The target is a Cupin type-2 domain-containing protein from Dikarya.

Target sequence: MSFPHQPNTEPPKDMAVFKNLAGVASLSDKFRRVLWTGRNSQLVVMTIPVGGEIGEEIHTVDQHLLFLSGSAEAIVNGKTDRVGPGDIVIVPAGAQHNFINKGETPLILSTVYAPAEHKETTVHESLEEGERLEEEGKDEPPSWAQDLHKKA

Starting minibinder sequence: QDIEALYRYLRRQADQDDPNVQIMARLLERLRARRRPGDGEEDEKWRRRMRRQLRRFARRALRELEQ

Predicted complex (target, then binder):
């Protein structure tokens, strides 16, 4: 059974609805899957295996991470907090961050980047695949998903 | 090695507020803040991750400069 949502590849004009977002995230079962990309933001779902991590990273965009299942150690600019279902962590642009699955079940979350960070059709099977594709330049957001802070 | 020369080039040519260049500076500073030799495979994995990010931000900064 394939994943039931197709990501948009053009700027969206209409409402998008993801009923039971926690269920959608669970069905994805991928390290990272883009669900929706707009001109100013991007919705992504992630599944981090037991013993895994999102990976230490910095972005030029803001990121909101809403945790849906499991637990994680959030590390943002050296400050740590333990988070679980119903918690949200906000990572401002430029902050060094990582999220480590310290629990005994998959860590499942939804996340919003503002503006988009990833290609509109991105599906990463693992952290390692994601890092490789990013290094190869194969995970860049579409030109129409603008960075508002860099707009002339 | 080459990335530091590229960073110096980008710092001179790019917008002072280019966030890609600002992040490169922070990543380079973290790489210079070294562990002693012998910290093993975890340290090397971390260094590879940082270098990958440096290359990613350099590519983005070059693209912005060319537009």
């Amino acid at each position: 059974m394939s994943f039931p949502h197709q990501p948009n590849t053009e700027p969206p004009k209409d409402m998008a609805v993801f009923k039971n977002l926690a269920g959608v995230a669970s069905l994805s079962d991928k390290f990272r899957r883009v669900l929706w990309t707009g001109r100013n933001s991007q919705l992504v779902v992630m599944t981090i295996p037991v013993g895994g991590e999102i990976g230490e990273e910095i972005h030029t965009v803001d990121q909101h991470l809403l945790f849906l299942s499991g637990s994680a150690e959030a590390i943002v600019n050296g400050k740590t907090d333990r988070v679980g279902p119903g918690d949200i962590v906000i990572v401002p642009a430029g902050a060094q961050h990582n999220f480590i699955n310290k629990g005994e079940t998959p860590l499942i979350l939804s996340t919003v980047y503002a503006p988009a960070e990833h290609k509109e059709t991105t599906v990463h099977e693992s952290l390692e695949e994601g890092e490789r594709l990013e290094e190869e330049g194969k995970d860049e957001p579409p030109s129409w998903a603008q960075d508002l802070h860099k707009k002339a | 090695q080459d990335i530091e020369a590229l960073y110096r080039y980008l710092r001179r040519q790019a917008d002072q507020d280019d966030p890609n260049v600002q992040i490169m500076a922070r990543l380079l500073e973290r790489l210079r803040a070294r562990r002693r030799p012998g910290d093993g495979e975890e340290d090397e994995k971390w260094r590879r991750r940082m270098r990958r990010q440096l290359r990613r931000f350099a590519r983005r900064a070059l693209r912005e400069l060319e537009q």

All structures and binding changes here are computed predictions, not measurements.

## Mutant 1

Q: Does Pro19Glu + Arg60Gln in the binder reduce binding to the target?

A: Yes, predicted binding falls. The binder's Pro19 rests against target Thr60, and its Arg60 forms salt bridges with target Glu117 and Glu140. The mutant cannot be placed confidently, perhaps because both changes make it more negative against an acidic surface. The starting sequence remains the working design.

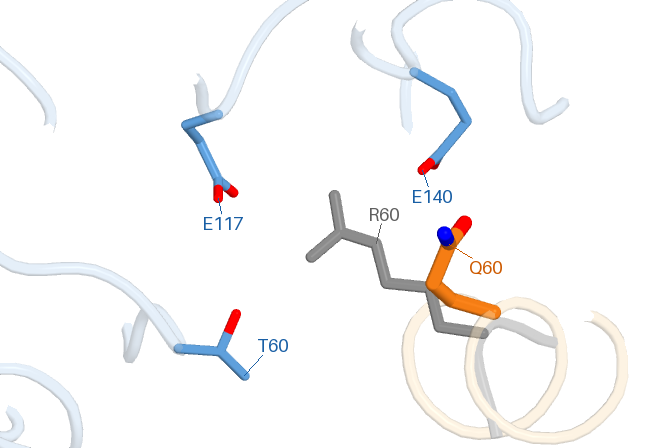
Arg60Gln overlaid on the earlier pose near target Thr60, Glu117 and Glu140, with the old side chain gray, the new orange and target residues blue. Throughout, dashed lines are the polar contacts of just the one model drawn; only those that persist from model to model count as bonds in the text.

## Mutant 2

Q: What does Arg49Val + Arg56Leu + Phe57Val + Glu64Arg do to affinity?

A: It lowers predicted affinity, leaving no reliable pose. On binder helix 3, Arg49 pairs with target Glu53 and Glu131, and Arg56 with target Glu57 and Glu134. Hydrophobic replacements cannot form those salt bridges, though no single change can be blamed.

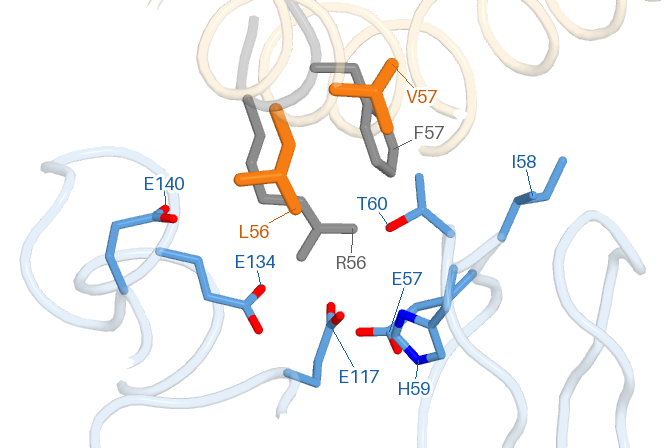
Arg56Leu + Phe57Val near target Glu57, Thr60 and Glu134.

## Mutant 3

Q: Is Gln53Ile bad news for binding?

A: Yes, modelled binding suffers, and the pose becomes uncertain. The binder's Gln53 hydrogen-bonds to the backbone of target Glu56 and Ile58. Isoleucine's side chain cannot, which suggests this design depends on that polar anchor.

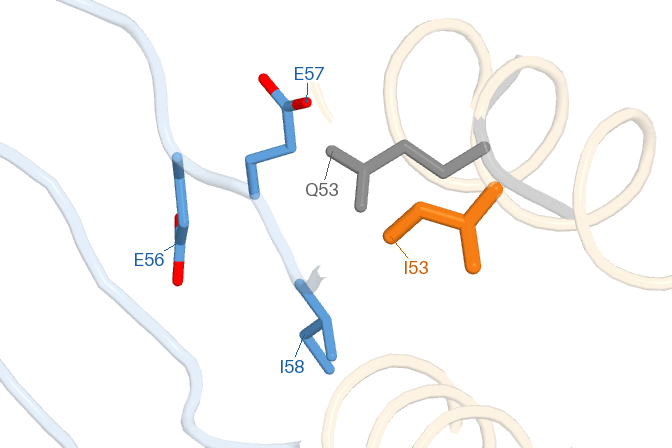
Gln53Ile overlaid on the earlier pose, near target Glu56, Glu57 and Ile58.

## Mutant 4

Q: Up, down or flat: where does Arg52Tyr + Arg60Tyr send binding?

A: Down, in the prediction, with no dependable placement. The binder's Arg52 pairs with target Glu131 and Glu135. Tyrosine offers bulk without charge, so salt bridges lost here and at position 60 are plausible causes.

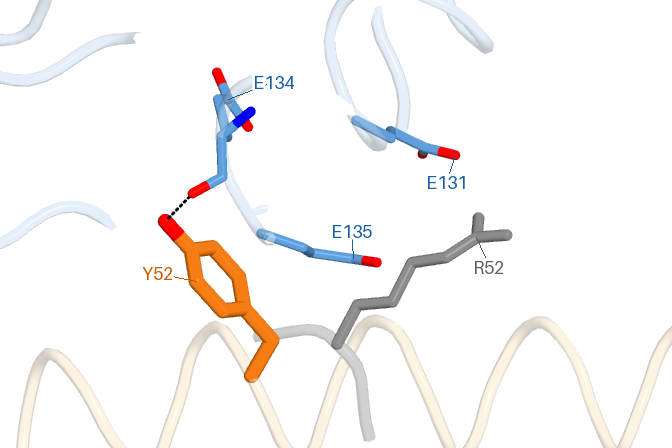
Arg52Tyr near target Glu131, Glu134 and Glu135.

## Mutant 5

Q: In brief, what follows from Pro19Leu + Arg49Glu?

A: Reduced predicted binding and an unsettled pose. Glutamate at binder position 49 probably repels arginine's former partners, target Glu53 and Glu131. Losing the proline may also matter.

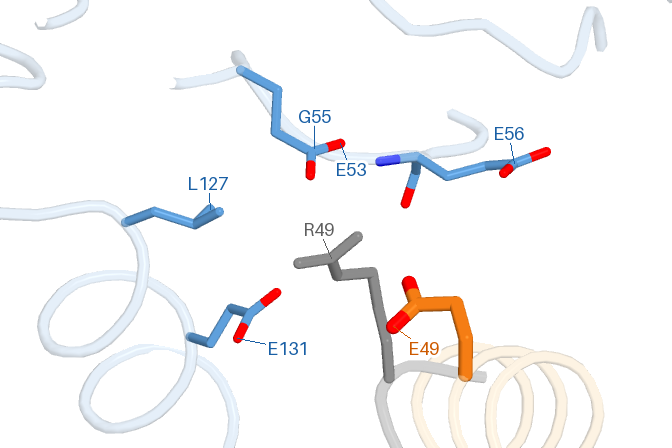
Arg49Glu near target Glu53, Glu56 and Glu131.

## Mutant 6

Q: Would you keep Arg60Trp or drop it?

A: Drop it; computed binding suffers and no convincing pose emerges. This lone change suggests that target Glu117 and Glu140 prefer a positive partner to a large neutral ring.

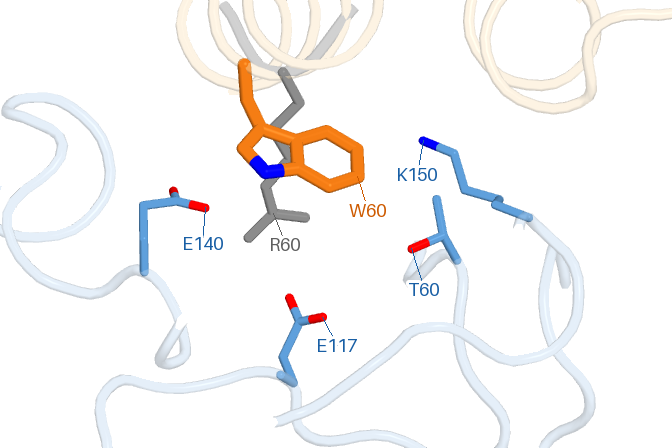
Arg60Trp overlaid on the earlier pose, near target Glu117 and Glu140.

## Mutant 7

Q: Does Asp18Asn reduce binding?

A: No, predicted binding holds. Neither side chain at this binder loop position steadily touches the target. Elsewhere, binder Arg56 gains packing while Leu27 and Met50 lose theirs. The change is not carried forward.

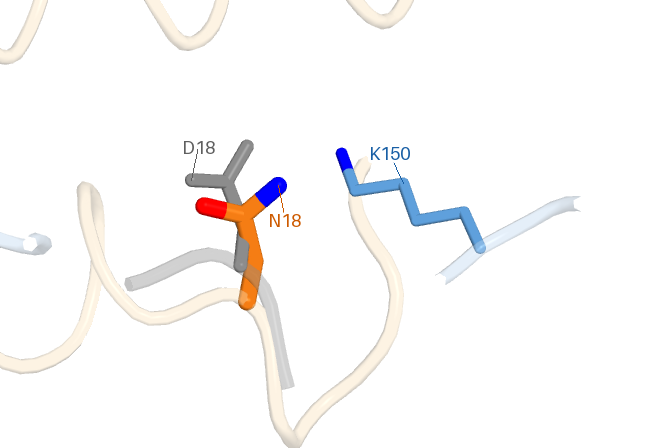
Asp18Asn with target Lys150.

## Mutant 8

Q: What does Ile23Val + Arg26Lys do to affinity?

A: It raises predicted affinity, and this becomes the working design. On binder helix 2, the smaller Val23 keeps contact with target Ile58 but gives up Thr60. Lys26 preserves arginine's hydrogen bond to the target's Gly94 backbone and now also lies against Ile58. A better fit around that hydrophobic side chain may explain the pair's gain.

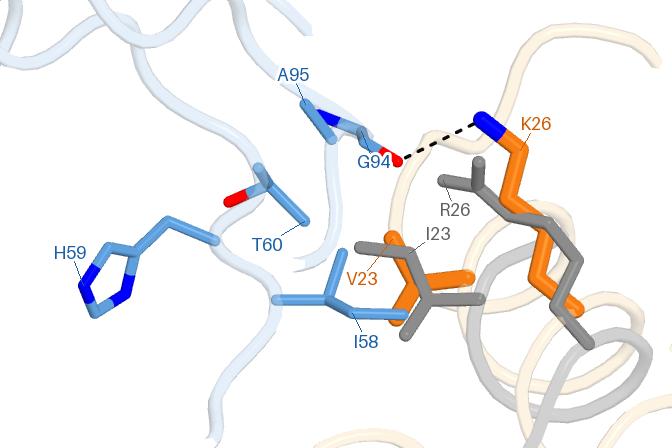
Ile23Val + Arg26Lys near target Ile58, Thr60 and Gly94.

## Mutant 9

Q: Is Pro19Met bad news for binding?

A: Yes, predicted binding weakens and the placement is unclear. Pro19, at the start of binder helix 2, touches target Thr60 and His149 in the working design. Its compact, rigid ring may set a local shape that flexible methionine cannot.

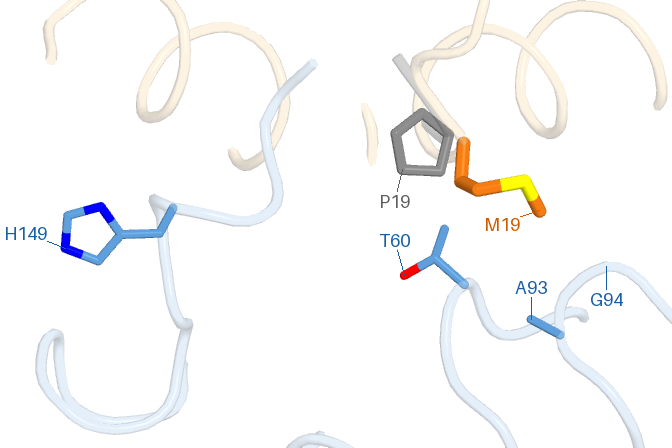
Pro19Met near target Thr60 and His149.

## Mutant 10

Q: Up, down or flat for Pro19Met + Asn20Leu + Leu27Ala + Leu62Glu?

A: Down, as modelled, without a trustworthy pose. Pro19Met already hurts alone, and alanine probably shortens binder Leu27's reach toward target Ile58. The original Asn20 only grazes target Thr60, while Leu62 makes no lasting contact.

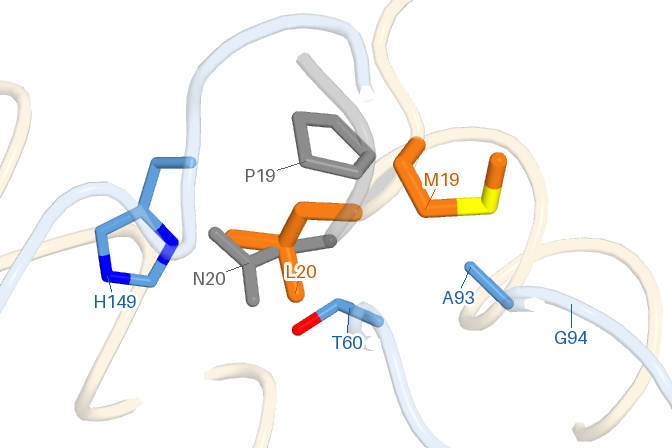
Pro19Met + Asn20Leu near target Thr60, Ala93 and His149.

## Mutant 11

Q: How would you sum up Arg30Lys + Met50Ala + Arg60Tyr + Arg63Ala?

A: Greatly reduced predicted binding. Beforehand, binder Arg30 hydrogen-bonds to target Gln96, Met50 leans on target Glu56, and Arg63 brushes target Glu140, a partner of Arg60. The mutant has no reliable pose, possibly because several patches are disturbed at once.

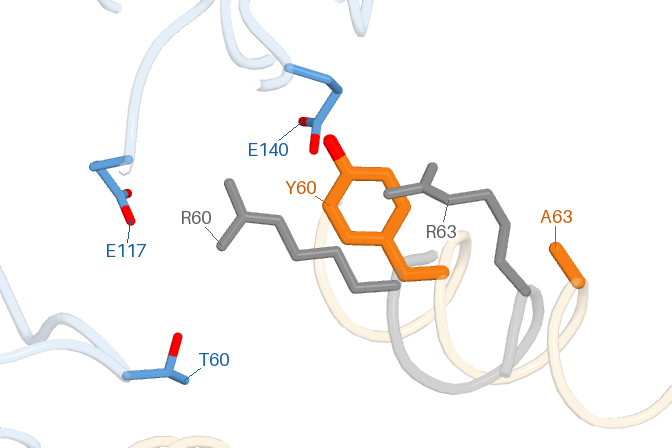
Arg60Tyr + Arg63Ala overlaid on the earlier pose, near target Glu117 and Glu140.

## Mutant 12

Q: Keep or drop Pro19Met + Trp46Phe?

A: Drop it; expected binding falls and the pose is uncertain. Phenylalanine lacks the ring NH that binder Trp46 offers target Glu56, but Pro19Met alone could account for the decline.

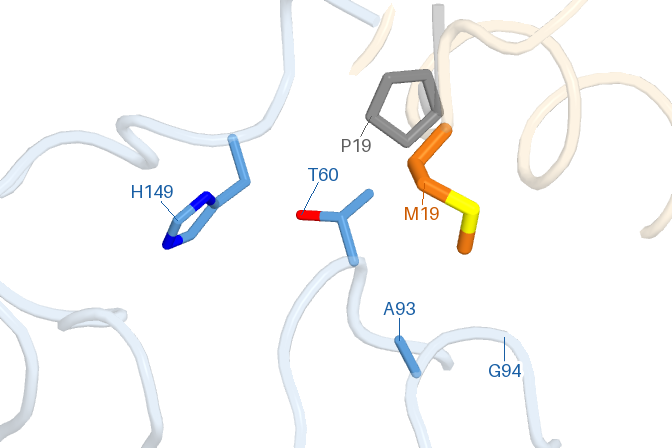
Pro19Met near target Thr60, Ala93 and Gly94.

## Mutant 13

Q: Does Phe57Tyr reduce binding?

A: No, it increases predicted binding and joins the working design. The ring on binder helix 3 still sits against target Thr60, and tyrosine adds a hydrogen bond to the target's Ile58 backbone. Its hydroxyl likely helps by adding an anchor without sacrificing packing. Binder Val23 also reaches target Thr60, and Arg59 gains a salt bridge to target Glu134.

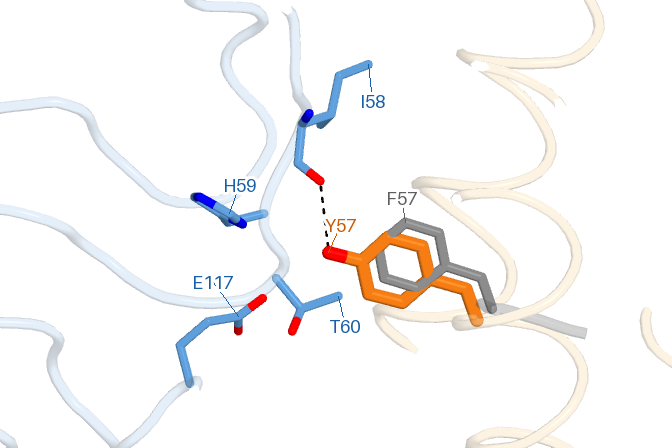
Phe57Tyr near target Ile58 and Thr60.

## Mutant 14

Q: What does Arg60Trp do to affinity in this working design?

A: It lowers computed affinity. Tryptophan lies against target Glu140 and Pro141 and hydrogen-bonds to Glu140, but arginine's salt bridges to target Glu117 and Glu140 disappear. The new contacts seem a poor trade for charge pairing.

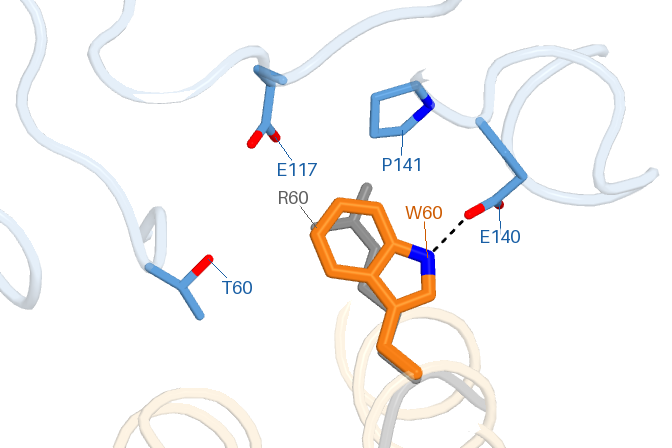
Arg60Trp near target Glu117, Glu140 and Pro141.

## Mutant 15

Q: Up, down or flat: how does Leu27Trp + Arg56His affect binding?

A: Sharply down, in the prediction. Binder His56 still touches target Glu134 but loses arginine's salt bridges to it and Glu117. Trp27 spreads beyond target Ile58 onto Glu56 and Glu57, while binder Met50 and Gln53 lose contacts with Glu56. Both lost charge and crowding could contribute.

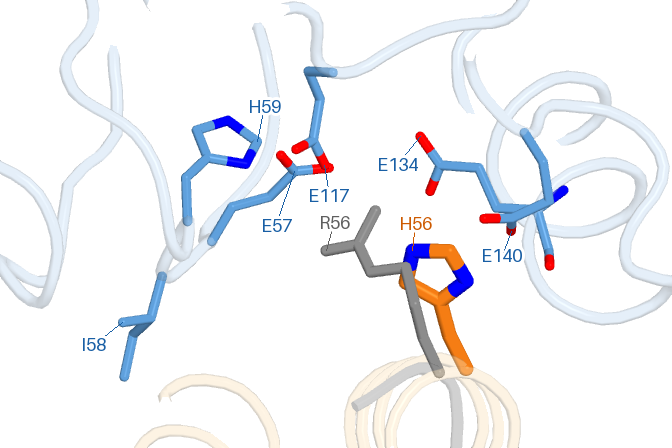
Arg56His near target Glu57, Glu117 and Glu134.

## Mutant 16

Q: In brief, what follows from Arg47Glu?

A: Essentially unaltered predicted binding, so the working design stays. Neither residue at this helix 3 position steadily contacts the target, which probably explains why reversing the charge is tolerated.

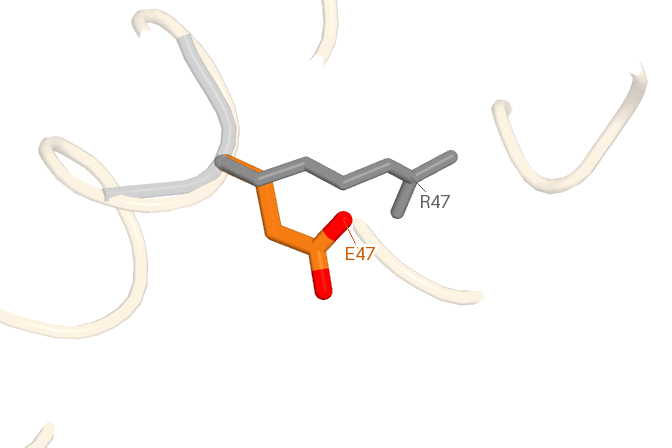
Arg47Glu, with no target residue close enough to draw.

## Mutant 17

Q: How would you sum up Ala14Leu + Asp18Asn + Asp39Ser + Gln53Ile?

A: Enhanced predicted binding, and all four changes carry forward. The first three sit in binder loops without steady target contact. Ile53 stays against target Glu57 but forfeits glutamine's backbone hydrogen bonds, while binder Arg56 switches a salt bridge from target Glu117 to Glu57.

Gln53Ile hurts in the starting design, so context matters. Binder Tyr57 may now supply the backbone anchor, and removing two aspartates may suit the acidic target. The contacts do not settle which change helps.

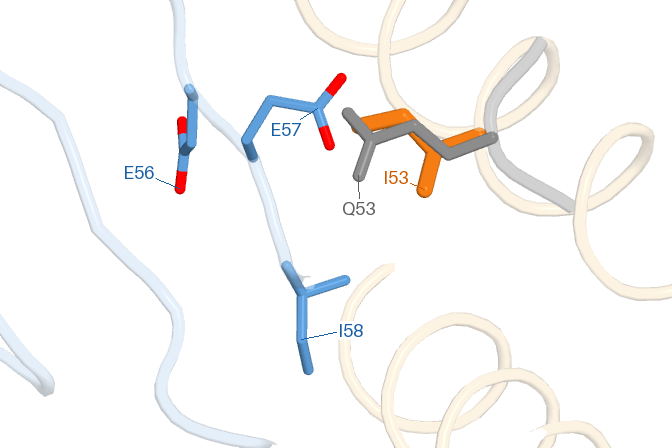
Gln53Ile near target Glu56, Glu57 and Ile58.

## Mutant 18

Q: Would you keep or drop Pro19Met in this setting?

A: Drop it; modelled binding suffers badly. Methionine retains the contact with target Thr60 and adds Ala93. However, binder Lys26 leaves target Ile58, and Arg30 and Arg52 lose salt bridges to target Glu56 and Glu57, respectively. Replacing proline appears to disturb the wider interface.

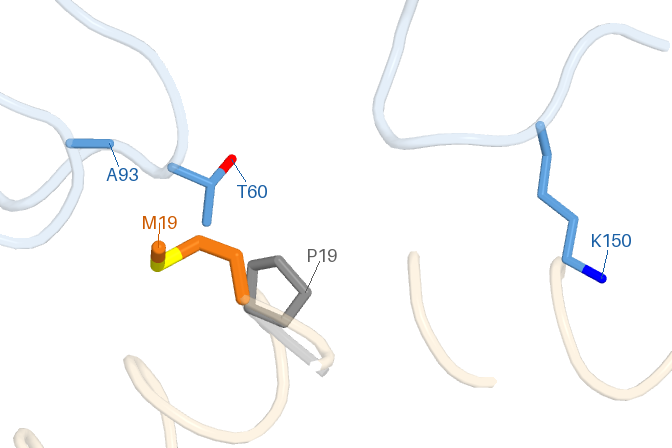
Pro19Met near target Thr60, Ala93 and Lys150.

## Mutant 19

Q: Does Leu27Ala + Arg60Trp reduce binding?

A: Yes, predicted binding drops steeply, with no credible pose. Trimming binder Leu27 probably loosens the packing around target Ile58, compounding the loss of Arg60's salt bridges.

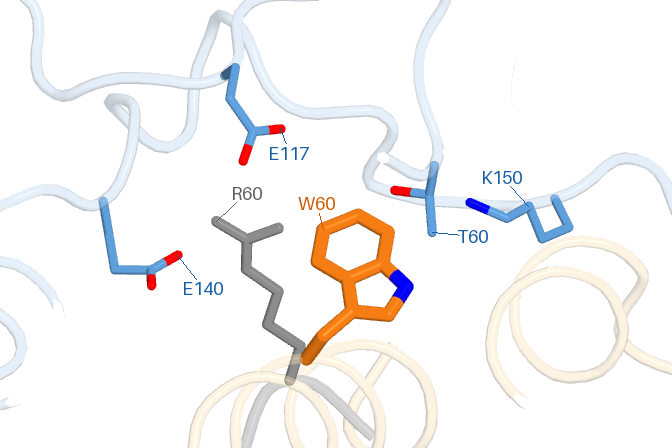
Arg60Trp overlaid on the earlier pose, near target Glu117 and Glu140.

## What this target wants

The best design is mutant 17, carrying Ala14Leu + Asp18Asn + Ile23Val + Arg26Lys + Asp39Ser + Gln53Ile + Phe57Tyr. Its predicted binding is far better than the start's, with moderate confidence in the interface.

Final sequence: QDIEALYRYLRRQLDQDNPNVQVMAKLLERLRARRRPGSGEEDEKWRRRMRRILRRYARRALRELEQ

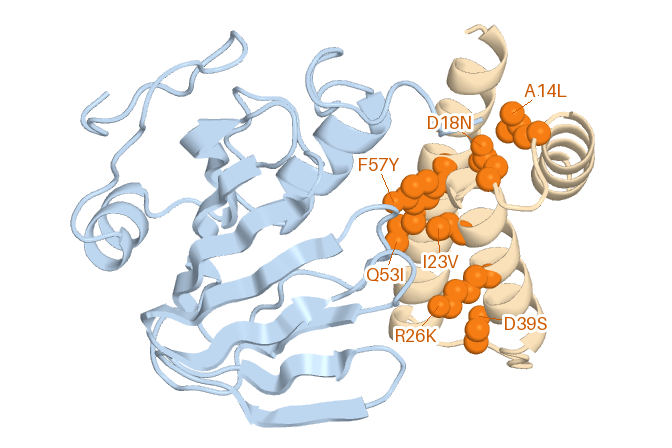
The final complex, with the target pale blue, the binder pale orange and side chains that differ from the start as orange spheres.

The predictions favor positive side chains facing the target's glutamates, supplied by binder arginines 49, 52, 55, 56, 59, 60 and 63 on helix 3. The evidence is clearest for Arg60, the only one of these changed alone.

Around target Ile58 and Thr60, they favor the binder's rigid Pro19, modest aliphatic packing from Val23, Lys26 and Leu27, and Tyr57, which combines a ring with a hydrogen bond to the target backbone. Binder Arg30, Trp46 and Met50 attend to target Glu56, though none is tested alone. Ile53 is favored only alongside other changes.

The predictions argue against replacing Pro19, neutralizing or reversing the interface arginines, or trading their salt bridges for aromatic bulk.